Designing a minibinder for a DUF937 protein

How do you cover a patch of oily side chains when charged and polar ones sit right beside it? Burying nonpolar surface is generally favorable, but a polar group that loses its water needs a new partner. That is the problem posed by this site on a DUF937 domain-containing protein from Streptosporangium.

The target sequence is: MAFDNFLERLIPDEGVRNMVKSFFSPEDESGSGKAGGPARAVEQLKSGGLEEHTKSWVGTGPNKQLTEEELRGAIDQADLKRISQRAGMSEQEVIVALVSFLPEVVDKATPNGSMKDLRNMSSDTSSGRSPGMS

The starting design, a 64-residue minibinder that meets it with two helices, is: SDAEEAAIAAAIKEAERLAKRFAKKYEKRLRKALKGKVSDKELKAKVKKMEIFFYYVFLFILLN

Predicted structure:
């Protein structure tokens, strides 16, 4: 089921739809080929020095837990502000949400133990067209 | 098909279970982070909305 159809057909509350959109929709950024949602989060954490965390979530065994400080140090601040505004949540609330659920989301989204599975969770669906702006 | 319907029903059940578990984790952390800044009623409302958010996130993952 495509992400956009899931949002529109299965989530009745507009506020909840906006929250899900804010965390999982890709952002329009110049020159971006960035995955949306969990894959983007994993890429940011890896770049921020937290690759052992993301490996534990994808691999077998216990998931290494994320602290608020670790997430703040790795997350793109523009993304945090964007999520906060679109979700109607404070930046503190966004951080608390992400540290609470991100390890389990990544774990569940990678049943084959591969980061490749995360890109399939993105709302990015147009693979057969060359975008003129990217 | 009957197999697809059973898989959807199982995913709904699991998403509900995960949403409740992670809402409790969220509440615990949020109380610490917002200590003295919001009423208990406001905090509970934030947590309930987040539980519904977790439900749909996990449901989407489990269906895909």
């Amino acid at each position: 089921m495509a992400f956009d159809n899931f949002l529109e057909r299965l989530i009745p509350d507009e506020g909840v739809r906006n929250m899900v959109k804010s965390f999982f929709s890709p952002e329009d950024e110049s020159g971006s080929g960035k995955a949306g949602g969990p894959a983007r989060a994993v890429e940011q954490l890896k770049s921020g020095g937290l690759e052992e965390h993301t490996k534990s979530w994808v691999g077998t065994g216990p998931n290494k837990q994320l602290t608020e400080e670790e997430l703040r140090g790795a997350i793109d601040q523009a993304d945090l502000k964007r999520i906060s505004q679109r979700a109607g949540m404070s930046e503190q609330e966004v951080i608390v949400a992400l540290v609470s659920f991100l390890p389990e989301v990544v774990d569940k989204a990678t049943p084959n133990g591969s980061m490749k599975d995360l890109r399939n969770m993105s709302s990015d669906t147009s693979s057969g067209r060359s975008p003129g702006m990217s | 098909s009957d197999a697809e319907e059973a898989a959807i029903a199982a995913a709904i059940k699991e998403a509900e279970r995960l949403a409740k578990r992670f809402a409790k984790k969220y509440e615990k952390r949020l109380r610490k982070a917002l200590k003295g800044k919001v009423s208990d009623k406001e905090l509970k409302a934030k947590v309930k909305k987040m539980e519904i958010f977790f439900y749909y996130v996990f449901l989407f993952i489990l269906l895909n």

Every structure and outcome here is computed, and none is measured. Each variant makes one swap in the reference, meaning the best design so far, and is judged against it.

The first variant changes F to I at position 60, on the binder's second helix, where the ring rests against target F3, F6 and M121. Predicted affinity is essentially unaltered, so the starting design remains the reference. Isoleucine meets target L10 and F24 instead, while binder Y56 and L59 lose touch with target F6. One set of oily contacts seems to substitute for another.

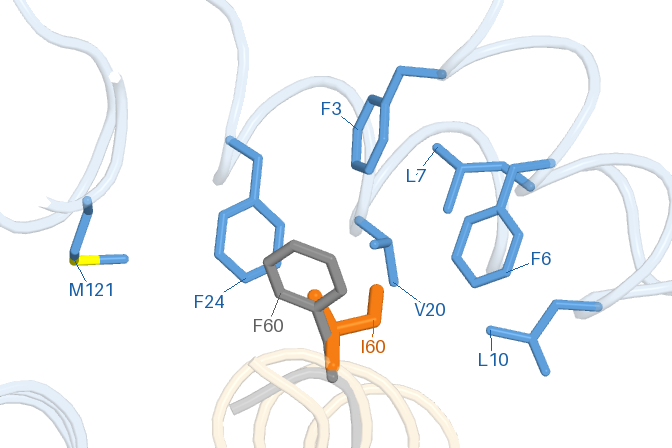
F to I at position 60 near target F3, F6, L10, F24 and M121, with the old side chain gray, the new one orange and target residues blue. Throughout, dashed lines are the polar contacts of just the one model drawn; only those that persist from model to model count as bonds in the text.

Next, F to M at position 60 replaces the same ring with a flexible chain. Honestly, the mutant looks like a wash in the model, and it is set aside. Methionine keeps target F3 and reaches target L7, V20 and F24, but packing against target F6, A97 and M121 falls away. Gains and losses probably cancel.

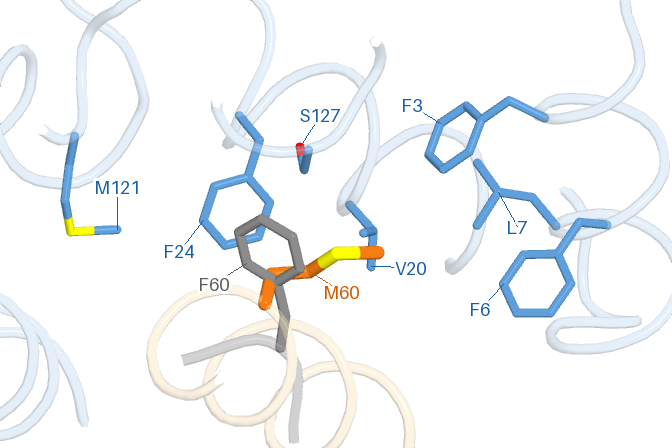
F to M at position 60, with target F3, F6, L7, V20, F24 and M121.

Binder Y56, a turn earlier, lies against target F6, L10, I11 and V16 and hydrogen bonds to the backbone of that L10. If Y to R at position 56 is introduced, binding is predicted to weaken sharply, so tyrosine stays. The variant cannot be placed reliably on the target, which leaves no new contacts to read. A charge is plausibly unwelcome among such oily neighbors.

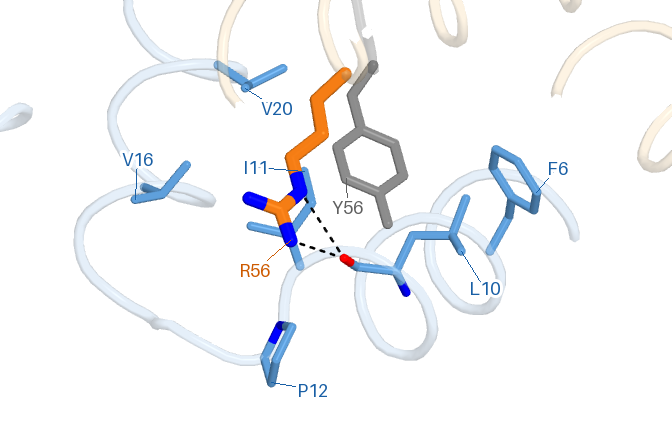
Y to R at position 56, with target F6, L10, I11 and V16.

F to W at position 60 enlarges the ring that touches target F3, F6 and M121. Computed affinity is about the same, and the reference stands. Tryptophan holds on to target F3 and F6 and trades target M121 for M1, A2 and F24. There appears to be room for extra bulk, but little reward for it.

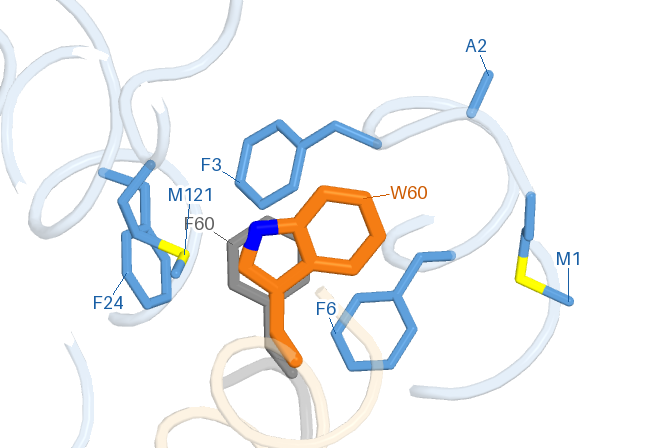
F to W at position 60, with target M1, A2, F3, F6, F24 and M121.

F to K at position 58 puts a positive charge on the second helix, where the ring lies across target E104 and V105. This mutant looks like a step backward in the prediction and is dropped. Lysine ends up against target K108, and binder I61 loses target V105 and K108. A new salt bridge from binder K25 to target E104 apparently cannot repay the lost nonpolar packing.

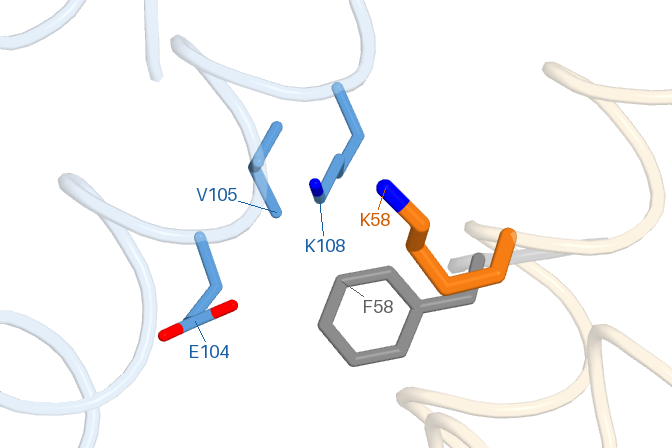
F to K at position 58, with target E104, V105 and K108.

Binder I52, also on the second helix, leans on target V16. With I to L at position 52, binding is expected to stay about the same, so isoleucine remains. Leucine touches the same valine, and binder F58 picks up target F101. Either branching pattern seems to serve here.

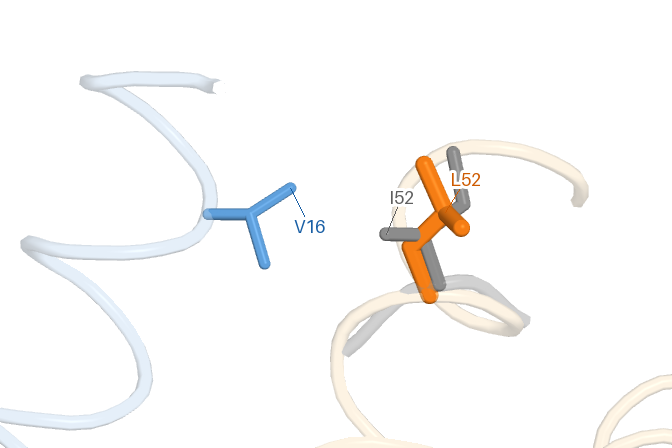
I to L at position 52, beside target V16.

On the first helix, R to L at position 29 replaces an arginine that touches target V99 and hydrogen bonds to target S100. Predicted affinity improves, and this variant becomes the reference. Leucine only grazes target V96, V99 and S100, but binder K25 now hydrogen bonds to target Q65 and rests on target S100, while binder F58 gains target F101. The benefit may be indirect, with a shorter, helix-friendly residue letting its neighbors settle.

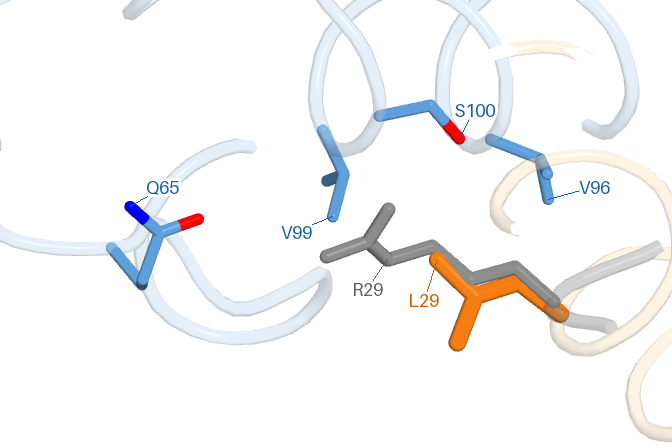
R to L at position 29, with target Q65, V96, V99 and S100.

F to Y at position 58 adds a hydroxyl to a ring that now touches target F101, E104 and V105. Honestly, the modelled mutant looks like a big step backward, and phenylalanine stays. Tyrosine contacts target E104, V105 and K108 but not F101. Binder V57 also loses target F101, and binder I61 loses target V105. As with lysine, a polar tip seems to disturb the surrounding packing.

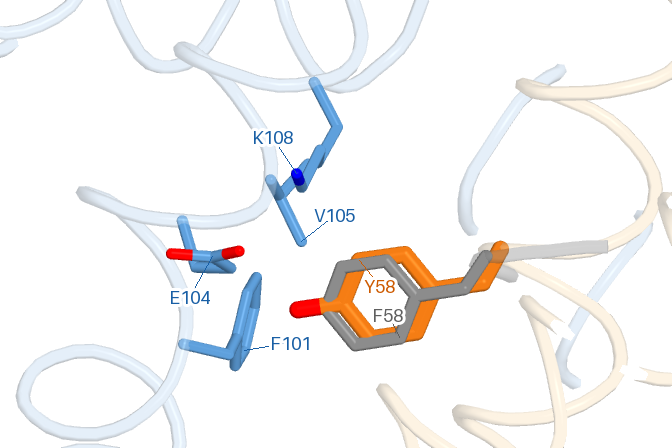
F to Y at position 58, with target F101, E104, V105 and K108.

Binder L29 makes only glancing contact with target V96, V99 and S100. If L to V at position 29 is introduced, binding is predicted to weaken greatly, so leucine is retained. Valine sits against target V96, but binder L30 loses that residue, binder K25 loses target S100 and binder M50 loses target M19. Valine branches close to the backbone and suits helices less well than leucine or arginine, which may explain the wider disruption.

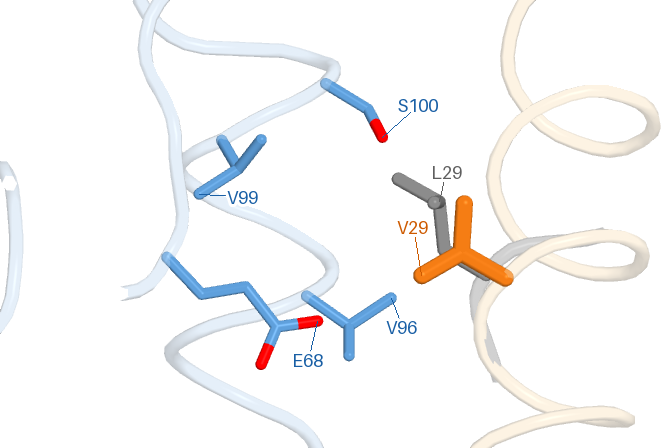
L to V at position 29, with target E68, V96, V99 and S100.

F to Y at position 54 alters a second-helix ring that rests on target F101. Computed affinity is compromised, and the swap is discarded. Tyrosine keeps that contact and adds a hydrogen bond to the backbone of target A97, yet binder K25, L30 and M50 lose target Q65, V96 and M19, respectively. Accommodating the hydroxyl probably costs more than its bond returns.

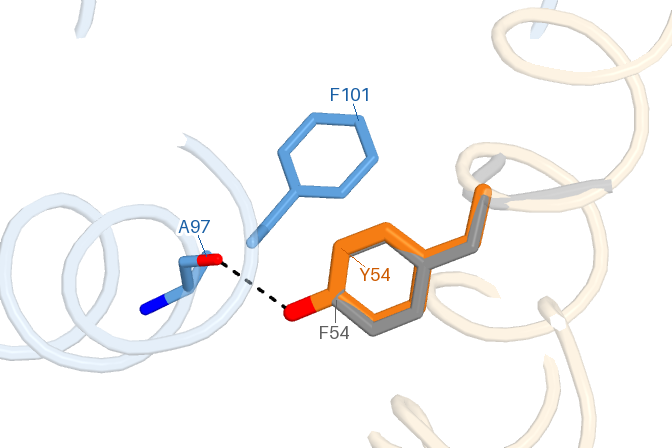
F to Y at position 54, with target A97 and F101.

Near the end of the second helix, L to M at position 63 changes a residue that just brushes target F6. The prediction looks like a wash, leaving the reference as it is. Methionine merely skims target M1 and F6, so this position may be too peripheral for the swap to matter.

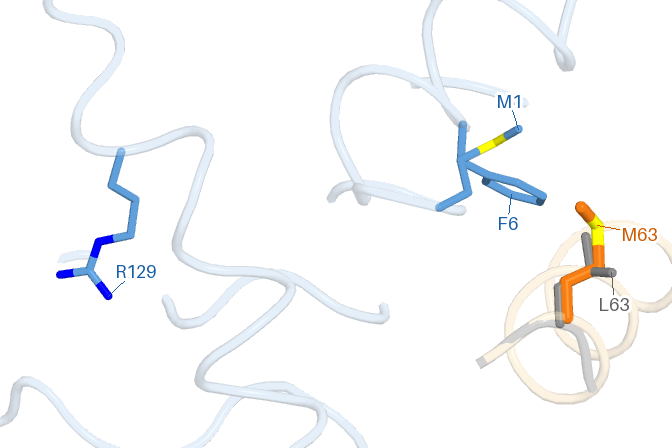
L to M at position 63, with target M1, F6 and R129.

In the current reference, binder F60 touches target F3, F6, F24 and M121. If F to I at position 60 is made in this background, predicted binding stays about level, and phenylalanine remains. Isoleucine again meets target L10 and F24, binder Y56 and L59 again lose target F6, and binder N64 gains target M121. It looks like another even trade.

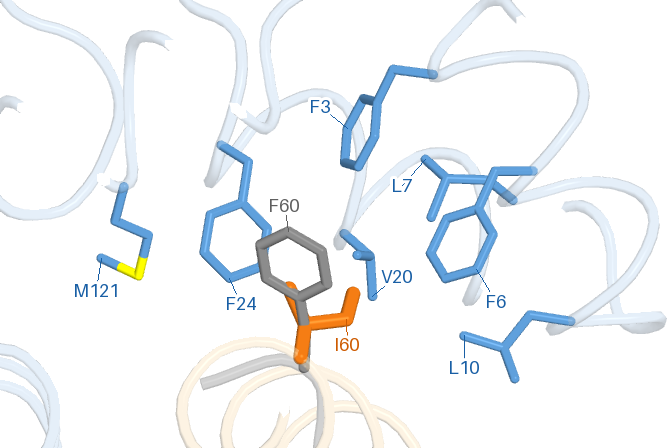
F to I at position 60, with target F3, F6, L10, F24 and M121.

L to I at position 62 changes a second-helix residue with no lasting hold on the target. Modelled affinity is effectively unaltered, and the swap is not kept. Isoleucine finds no steady partner either. Binder F60 loses target M121, seemingly at little cost.

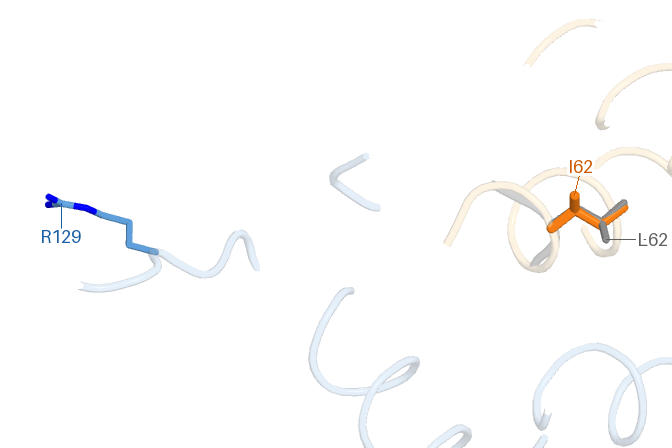
L to I at position 62, with target R129.

Back on the first helix, L to F at position 18 enlarges a side chain that lies along target K108. Honestly, the computed result looks like a step backward, so leucine stays. The ring touches target E104 and K108, and binder R21 forms a salt bridge with that glutamate, while binder F60 loses target M121. These contacts do not readily explain the decline.

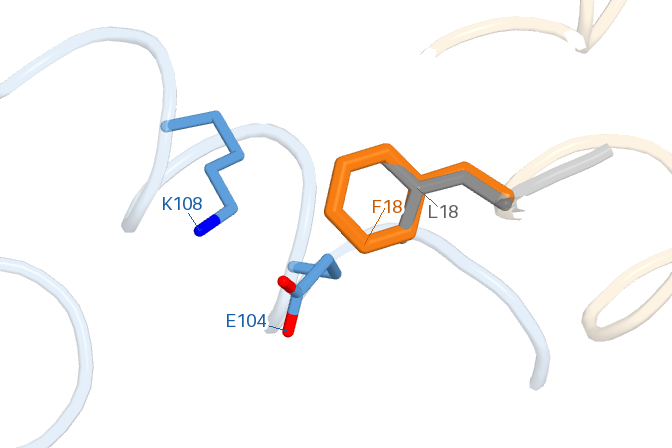
L to F at position 18, with target E104 and K108.

Binder I61, on the second helix, nestles among target F24, V105, K108, A109 and M121. Introduce I to Y at position 61, and binding is expected to stay about the same, so the reference holds. Tyrosine keeps those partners except target F24. Binder V57 and F58 lose target F101, while binder Y56 gains target P12. The interface seems to absorb the ring by rearranging.

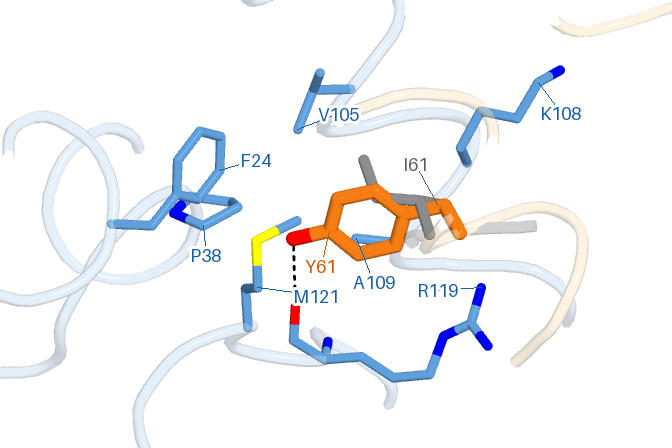
I to Y at position 61, with target F24, V105, K108, A109 and M121.

K to E at position 25 reverses the charge of the first-helix residue that hydrogen bonds to target Q65 and rests on target S100. Predicted affinity falls, and lysine is retained. Glutamate hardly reaches that serine, the hydrogen bond is gone, and binder M50 loses target M19. Lysine's length and ability to donate a hydrogen bond probably both matter.

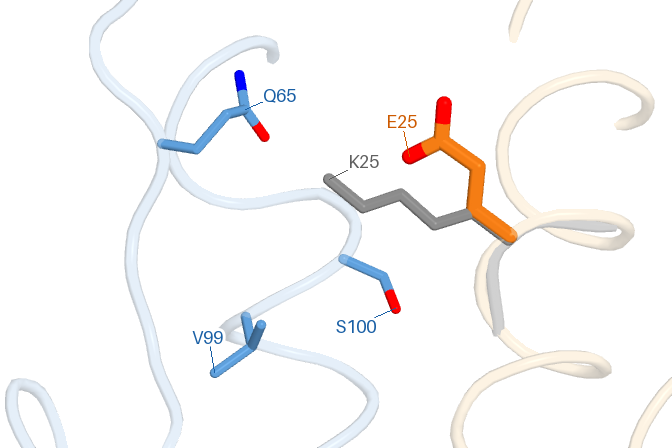
K to E at position 25, with target Q65, V99 and S100.

M to R at position 50 replaces a second-helix side chain tucked against target M19 and M89. In the model this mutant looks like a major setback, and it is dropped. Arginine keeps only target M89, and binder I52, F53 and Y56 lose target V16, F101 and F6, respectively. A charge beside the methionines may shift much of the helix out of place.

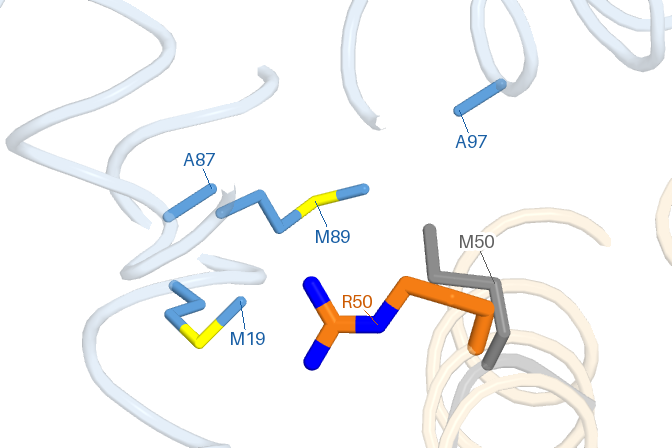
M to R at position 50, with target M19, A87, M89 and A97.

Binder F22, on the first helix, covers target S100, F101 and E104. If F to D at position 22 is introduced, binding is predicted to change little, and the reference stands. Aspartate still touches target F101 but sits near the like charge of target E104. Binder Y26 gains a backbone hydrogen bond to target S100, while binder K25 loses its bond to target Q65. The contacts leave it unclear why so drastic a swap is tolerated.

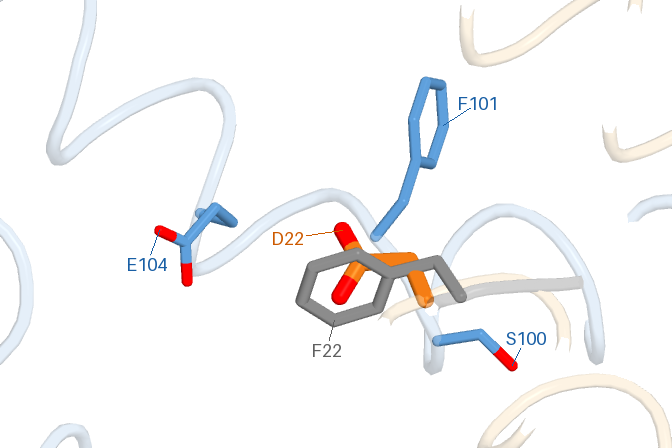
F to D at position 22, with target S100, F101 and E104.

N to H at position 64 changes the loop residue at the binder's tip, which only brushes target M1 and M121. Computed affinity improves, making this the new reference. Histidine lies against target M121 and D124 and hydrogen bonds to the aspartate, while binder F60 exchanges target M121 for T125. A ring that can both pack and hydrogen bond likely anchors a previously loose end.

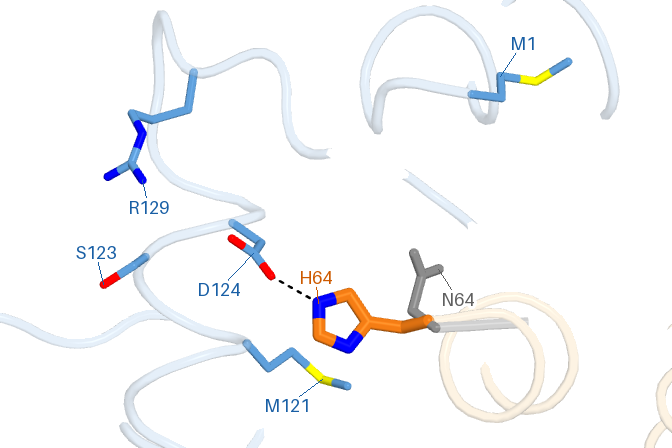
N to H at position 64, with target M1, M121 and D124.

The best design overall carries R to L at position 29 and N to H at position 64. It is predicted to bind far better than the start, and its interface is modelled with confidence.

Its sequence is: SDAEEAAIAAAIKEAERLAKRFAKKYEKLLRKALKGKVSDKELKAKVKKMEIFFYYVFLFILLH

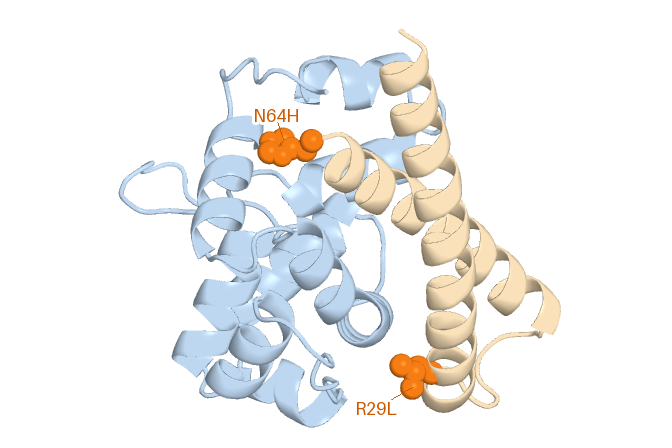
The whole final complex, with the target pale blue, the binder pale orange and side chains that differ from the start as orange spheres.

So what does this target want? The predictions favor a largely nonpolar second helix, with methionine at position 50 against target M19 and M89, tyrosine at 56 beside target L10, and phenylalanines at 54 and 58 on target F101. They disfavor positive charge at 50, 56 and 58, and even an added hydroxyl at 54 or 58. Binder F53 and V57 also sit in this core, though neither is varied. Positions 52, 60 and 61 accept the other hydrophobic or aromatic side chains tried, without gain.

Around that core, the predictions favor leucine over phenylalanine at binder position 18, a lysine at 25 that can reach target Q65, and leucine at 29, where valine is the one to avoid. At the binder's tip, they favor a histidine at 64 that can rest on target M121 and hydrogen bond to target D124.